An arginine projects from a helix in the middle of this site, where the starting antibody Fv meets it with a salt bridge. The target is a DUF6966 domain-containing protein from Bacteroidota.

Target sequence: MTELQDKLIEELQNLTDLLDKYDVKNWSLTFSKIQKMIDNGDKRGIDSLKNVRGGMGSFTDLVICQINGHRIMKNEEDYANTELIRLGNLVFNTADKLNREINKNSA

Starting design: VH: EVKLLESGGGLVQPGGSQKLSCAASGFTLSEYFMSWVRQAPGKGLEWIGEIGYSNKYTNYTPSLKDKFIISRDNAKNTLYLQMSKVRSEDTALYYCARHDSANSEYWGQGTTLTVSS VL: DIVMTQAAFSNPVTLGTSASISCRSSKSLDGQFFGILLYWYLQKPGQSPQLLIYQVSKRASGVPDRFSSSGSGTDFTLRISRVEAEDVGVYYCAQFSDGPFTFGGGTKLEIK

Backbone model:
């Protein structure tokens, strides 16, 4: 659905903005690429999202902190990681909804 | 210090429009998700919606989506809630909140909208 | 939408004893990829809500350790050990894991 697609694009923008704020370049670039795929209607964008959220060293293991070399102050770490959880959940929940809508239409 | 101050409430006739304001100080408003939450007299809390880092991202409780518009003026560091076609059930105390969620949240004291005949 | 259900009042408790407040979601909050954003708030009479617990079990800044919370799936519990008179008010659970975000109806803590 175009509405879910537009929502996912905006949620990805919020996520990349958070990651850019703390200079988490590798993940910001990854999600920006996925955002472009989704914007172009490329279904591989949804598959790419599925691939980042599993396993050791994946996005779900990310902790934004000084010890990991990120540009962040100690007193910002709780906020940044709570927002990472929230914005990540919004992205993946919308992606799951979009994937189900696509599968309905192709059945 | 972080402060949020709501204003713009008062008495409104049914079918009318109203714009509530939330003046922020001690932080840059556009760097945070901001929410509106309301509480009808003697009732619980109801989430209205939020605005993200981009003005293009808003998210609302579905039953309120066509009725309420959240916006922000970065030059004034002020959040808005535009309400249209208000009804008696929109009578409530309206809070703005900065969703800081990690170790504290910041809420204003609220502004009361009363919809009466 | 995820509906959060709470009883409107707790059983009255004696000062210095423990209280529990339950919250149930209409859909499992498990299965989120990054954690469960289940929150507890206290609204004391005449005041704005204040955050007590975030992310199921983390206490907000300045919240005494006699407040604790646990849960998973659809069932969540706030526990207050050694209840004090200042704990009187309405306790709300809320979920921020999926939109629209929703509050429970609130549970009023009553002292015997």
């Amino acid at each position: 659905m175009t509405e879910l697609q537009d929502k996912l694009i905006e949620e990805l923008q919020n996520l990349t903005d958070l990651l850019d704020k703390y200079d988490v370049k590798n993940w910001s670039l990854t999600f920006s690429k996925i955002q472009k795929m989704i914007d172009n209607g490329d279904k591989r964008g949804i598959d790419s999202l599925k691939n980042v959220r599993g396993g050791m060293g994946s996005f779900t293991d990310l902790v934004i902190c000084q010890i990991n070399g990120h540009r962040i102050m100690k007193n910002e770490e709780d906020y940044a990681n709570t927002e990472l959880i929230r914005l990540g959940n919004l992205v993946f929940n919308t992606a799951d909804k979009l994937n189900r809508e696509i599968n309905k239409n192709s059945a | 210090e972080v402060k949020l101050l709501e204003s713009g409430g008062g008495l409104v006739q049914p079918g009318g429009s109203q714009k509530l304001s939330c003046a922020a100080s001690g932080f840059t408003l556009s760097e945070y998700f901001m929410s509106w939450v309301r509480q009808a007299p003697g009732k619980g809390l109801e989430w209205i919606g939020e605005i993200g880092y981009s003005n293009k991202y808003t998210n609302y409780t579905p039953s309120l989506k066509d009725k309420f518009i959240i916006s922000r003026d970065n030059a004034k560091n002020t959040l808005y809630l535009q309400m249209s076609k208000v009804r008696s059930e929109d009578t409530a105390l309206y809070y703005c909140a900065r969703h800081d969620s990690a170790n504290s949240e910041y809420w204003g004291q609220g502004t009361t909208l009363t919809v009466s005949s | 939408d995820i509906v959060m259900t709470q009883a409107a009042f707790s059983n009255p408790v004696t000062l210095g004893t423990s209280a529990s407040i339950s919250c149930r979601s209409s859909k499992s909050l498990d299965g989120q990829f990054f954690g469960i954003l289940l929150y507890w708030y206290l609204q004391k009479p005449g005041q704005s809500p204040q955050l007590l617990i975030y992310q199921v079990s983390k206490r907000a800044s300045g919240v005494p350790d006699r407040f604790s919370s646990s849960g998973s799936g659809t069932d969540f519990t706030l526990r207050i050990s050694r209840v004090e008179a200042e704990d009187v008010g309405v306790y709300y659970c809320a979920q921020f894991s999926d939109g629209p975000f929703t509050f429970g109806g609130g549970t009023k803590l009553e002292i015997k």

All structures and changes in binding described here are computed, and none has been checked by experiment. Numbering is sequential along each chain and follows no antibody scheme. Each design is built on, and compared with, the best so far, called the reference.

What does light-chain F33P do in CDR-L1?

Prediction: It ranks higher and becomes the reference. The phenylalanine lay against target R53 and F92. Proline keeps F92 and adds N89 and N93, while light-chain F34 takes over the R53 contact. The compact ring may fit closer to the helix and steady the loop.

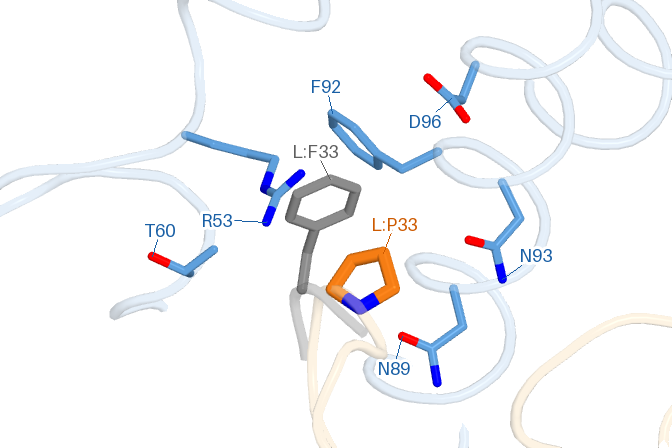
Light-chain F33P near target R53, N89, F92 and N93, with the old side chain gray, the new one orange and target residues blue. Throughout, dashed lines are the polar contacts of just the one model drawn; the discussion ignores those that don't recur across predictions.

How does heavy-chain K56Y fare in CDR-H2?

Prediction: It scores below the reference. Both side chains rest against target E10, so the contacts do not explain the drop. Losing a positive charge beside that glutamate is a plausible cause.

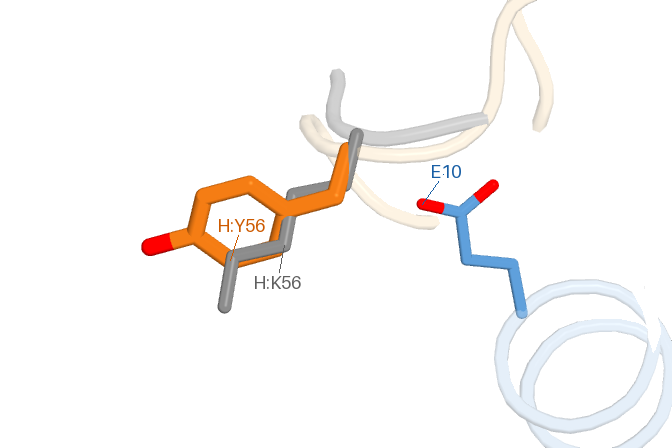
Heavy-chain K56Y beside target E10.

What follows from light-chain S97Y in CDR-L3?

Prediction: The swap is expected to improve binding and is kept. Serine's backbone hydrogen bond to target N93 goes, and tyrosine only brushes N89 and N93. The benefit may be indirect: light-chain F96 now meets target L90, and light-chain Q32 shifts its hydrogen bond from N93 to N89.

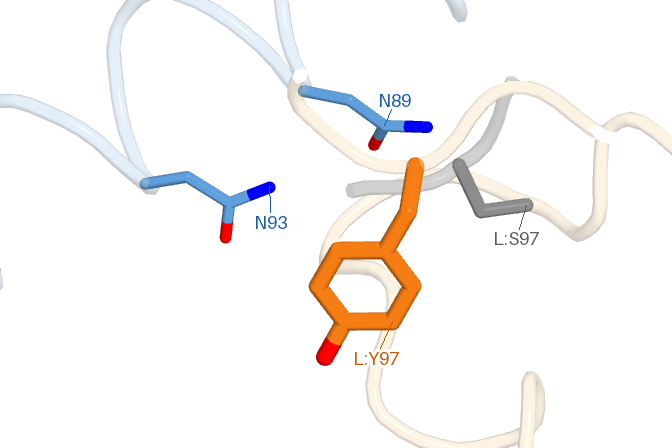
Light-chain S97Y with target N89 and N93.

What happens with heavy-chain H99Q/D100G/A102G in CDR-H3?

Prediction: This design outperforms the reference in silico and replaces it. All three old residues touched target Y79, H99 only faintly, and A102 also met D78. The glutamine has no lasting contact, and the glycines merely graze the target. However, heavy-chain S104 now reaches Y79, and light-chain Y54 hydrogen-bonds to D78. Added flexibility or less negative charge near this acidic patch could help, but no swap can be credited alone.

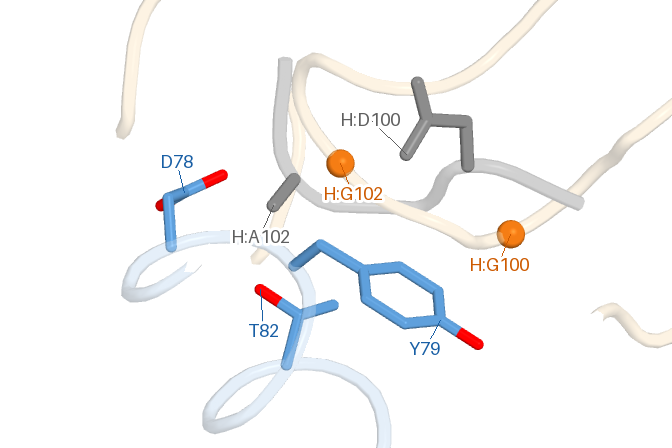
Heavy-chain D100G and A102G near target D78, Y79 and T82.

How does CDR-L1 respond to light-chain G35P?

Prediction: The design ranks lower. Proline touches target I85, but the backbone hydrogen bonds from light-chain positions 34 and 35 to target N89 both vanish. Proline has no amide hydrogen and restricts the backbone, which probably disturbs this pairing. New polar contacts with target D78 do not make up the loss.

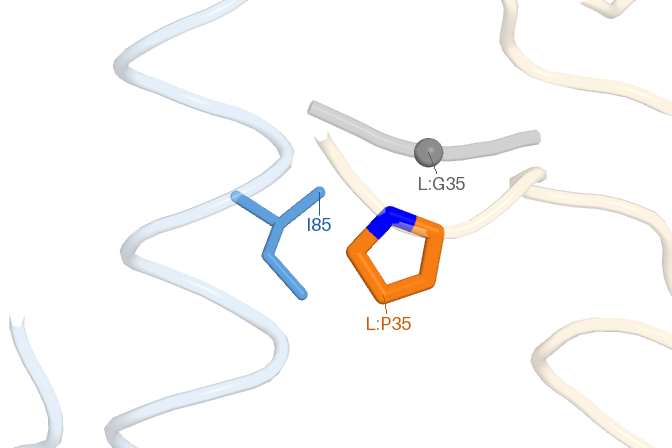
Light-chain G35P beside target I85.

What comes of heavy-chain S104T with light-chain F34W/Y54H?

Prediction: The combination scores far below the reference. Threonine loses target Y79, and histidine gives up the framework tyrosine's hydrogen bond to D78. Tryptophan keeps the phenylalanine's contacts except R53, while light-chain P33 leaves target F92. Both ends of the helix seem less well held, though the blame cannot be divided.

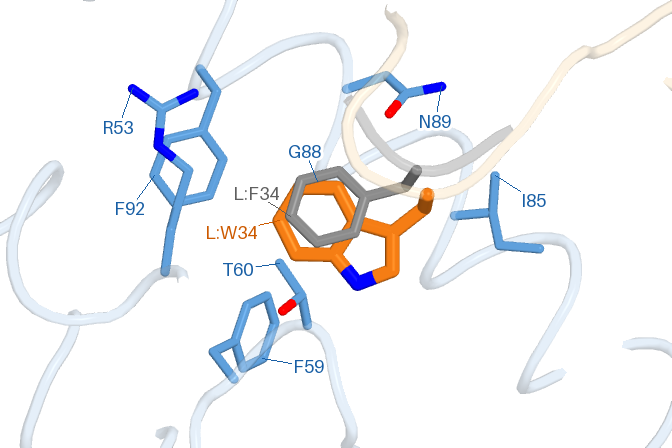
Light-chain F34W among target R53, F59, T60, I85, G88, N89 and F92.

What is the effect of light-chain P33D?

Prediction: It is expected to impair binding. Aspartate forms a salt bridge with target R53 but abandons N89 and F92, and light-chain F34 loses R53. An exposed ion pair may be worth less here than proline's close fit and rigidity.

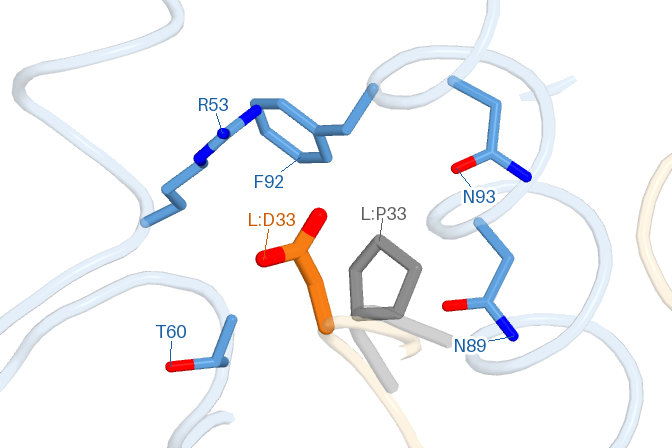
Light-chain P33D with target R53, T60, N89, F92 and N93.

Where does heavy-chain Y53F, in CDR-H2, leave the design?

Prediction: It ranks about level, so the reference stays. The ring still lies against target N14, D17, L18 and L87. Hydrogen bonds to Y79 and E83 disappear, as does a backbone bond to N14. In this setting, the ring's packing appears to be enough.

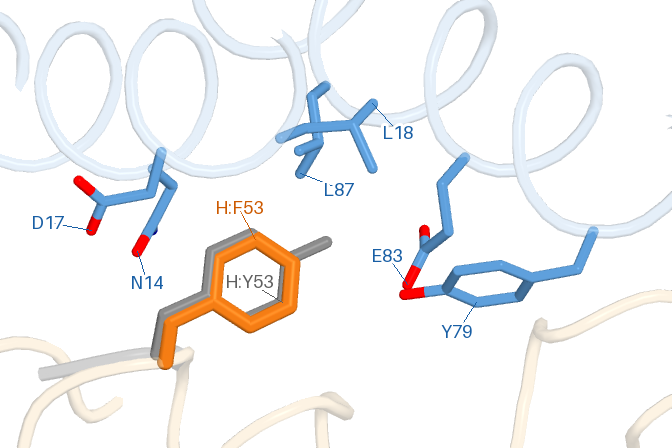
Heavy-chain Y53F among target N14, D17, L18, Y79, E83 and L87.

How do heavy-chain L29F/Y57L and light-chain F34L perform together?

Prediction: They score above the reference and are carried forward. Heavy-chain position 29 makes no stable target contact before or after, and L57 keeps the tyrosine's partners, target E10, E11 and N14. Light-chain L34 stops packing against R53 and N89 but retains the largely nonpolar patch around F59, I85, G88 and F92, plus the backbone bond to N89.

Heavy-chain N59 and S101 also gain hydrogen bonds to target K7 and E83, respectively. The smaller leucines may let the loops settle, but no swap is tested alone.

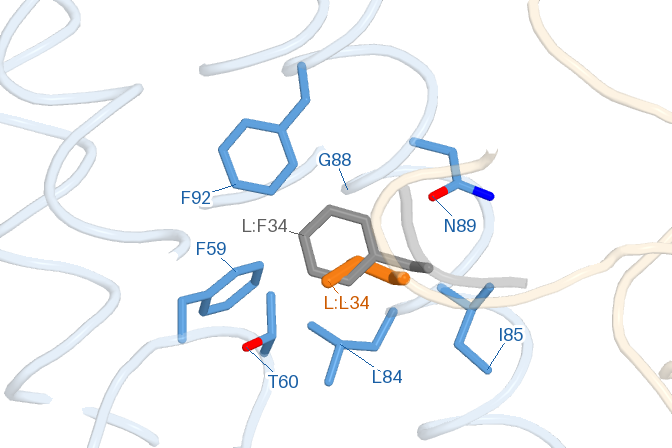
Light-chain F34L among target F59, T60, L84, I85, G88, N89 and F92.

What does heavy-chain Y53F do on this reference?

Prediction: It ranks far lower. Phenylalanine touches only target D17 and L18, losing L87 and the hydrogen bonds to N14 and E83. Heavy-chain L57 also leaves target E10 and E11, and heavy-chain N59 releases K7. Since the same swap was neutral earlier, the hydroxyl's value seems to depend on its surroundings. Here it may hold CDR-H2 in place.

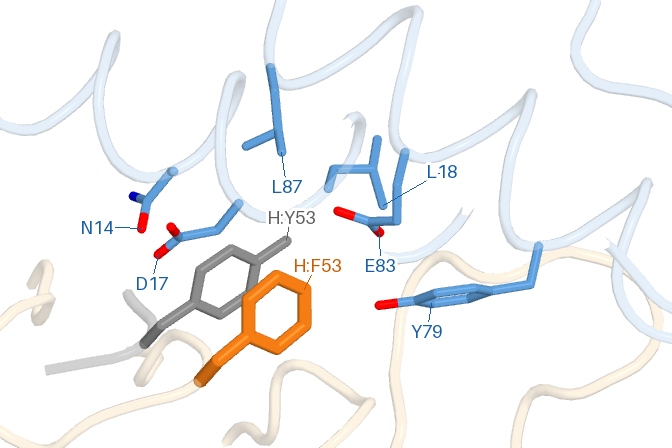
Heavy-chain Y53F with target N14, D17, L18, Y79, E83 and L87.

What about heavy-chain F33V in CDR-H1?

Prediction: It underperforms in silico. The phenylalanine spanned target N14, R86 and L87, whereas valine just skims E83 and R86. Hydrogen bonds from other loops to E83 and N89 also go. Valine is probably too short to fill this central space.

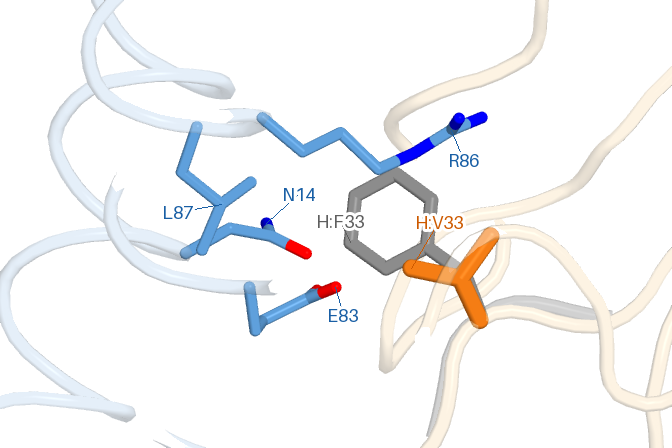
Heavy-chain F33V near target N14, E83, R86 and L87.

How does heavy-chain S101E play out in CDR-H3?

Prediction: The design scores below the reference. Serine touched target Y79 and hydrogen-bonded to E83, while glutamate meets only T82. Heavy-chain N103 also stops packing against target D78. Repulsion from D78 and E83 is a likely cause.

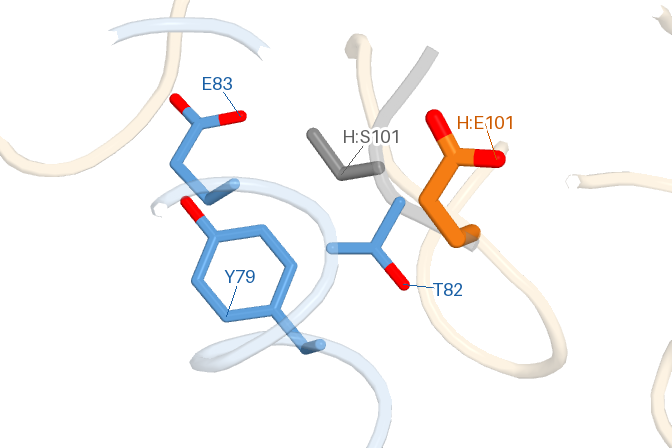
Heavy-chain S101E near target Y79, T82 and E83.

What results from heavy-chain Y32D/N103R with light-chain L34F?

Prediction: The set is expected to impair binding severely. Aspartate trades ring packing on target Y79 for a hydrogen bond to it and a salt bridge with K21. Arginine moves to target N75, dropping asparagine's bond to D78. Phenylalanine regains packing with R53 and N89, but heavy-chain bonds to target K7 and E83 are lost. Those losses may outweigh the gains, though no single swap can be blamed.

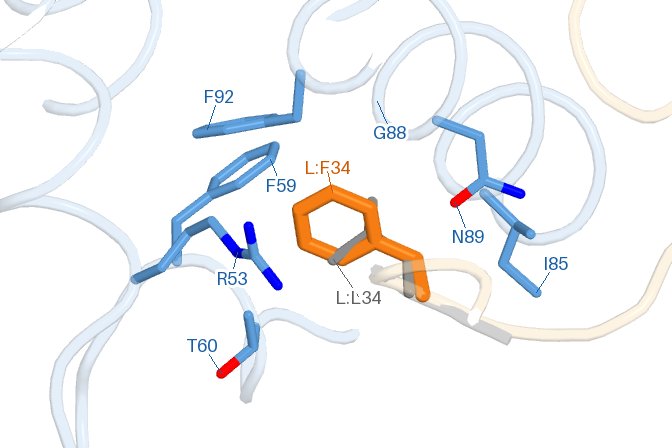
Light-chain L34F among target R53, F59, T60, I85, G88, N89 and F92.

What difference does heavy-chain S104Y make?

Prediction: It scores about the same and is not kept. Tyrosine retains target Y79 and adds E76, but heavy-chain S101 loses Y79 and its bond to E83. The gains and losses may cancel.

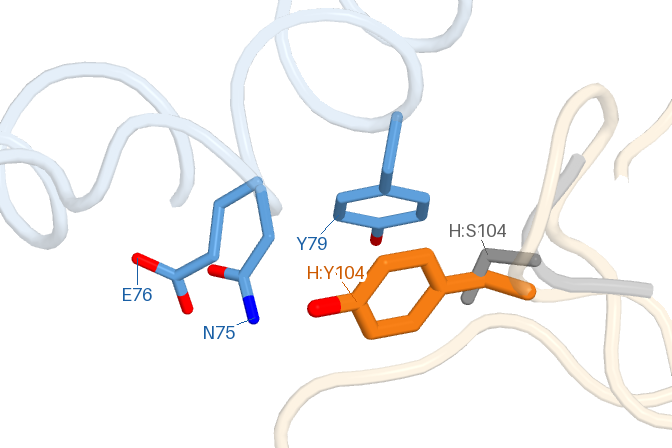
Heavy-chain S104Y beside target N75, E76 and Y79.

How do heavy-chain Y32I/S101G and light-chain L34V compare?

Prediction: They rank level with the reference, which stays. Isoleucine still meets target Y79, and valine keeps leucine's contacts. Glycine loses the bond to E83, while heavy-chain N103 gains a backbone bond to D78. The bond to E83 thus seems dispensable in this combination.

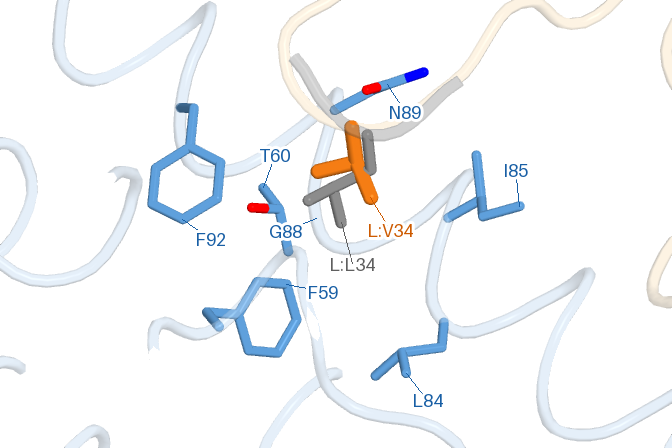
Light-chain L34V among target F59, T60, L84, I85, G88, N89 and F92.

The best design carries heavy-chain L29F/Y57L/H99Q/D100G/A102G and light-chain F33P/F34L/S97Y. It ranks far higher than the start, and its interface is modelled with confidence.

Final design: VH: EVKLLESGGGLVQPGGSQKLSCAASGFTFSEYFMSWVRQAPGKGLEWIGEIGYSNKLTNYTPSLKDKFIISRDNAKNTLYLQMSKVRSEDTALYYCARQGSGNSEYWGQGTTLTVSS VL: DIVMTQAAFSNPVTLGTSASISCRSSKSLDGQPLGILLYWYLQKPGQSPQLLIYQVSKRASGVPDRFSSSGSGTDFTLRISRVEAEDVGVYYCAQFYDGPFTFGGGTKLEIK

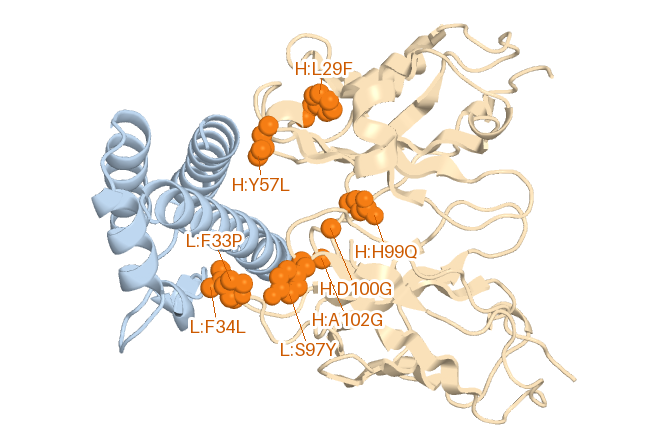
The final complex, with the target pale blue, the binder pale orange and side chains that differ from the start as orange spheres.

At the centre of this target, the predictions favor an aromatic ring at heavy-chain 33 against R86 and L87, with heavy-chain E50, never varied, pairing with R86. Around target N89 and F92, they favor light-chain P33, a modest hydrophobic side chain at 34, and G35 to preserve the backbone hydrogen bonds. Light-chain Y97 seems to help through its neighbours.

Toward target E10 and N14, the preference is for heavy-chain K56 and Y53, hydroxyl included. The acidic patch around target D78 and E83 appears to suit small, uncharged residues at heavy-chain 100 to 102. The predictions argue against adding negative charge there, placing proline at light-chain 35, or giving up close packing for an exposed salt bridge.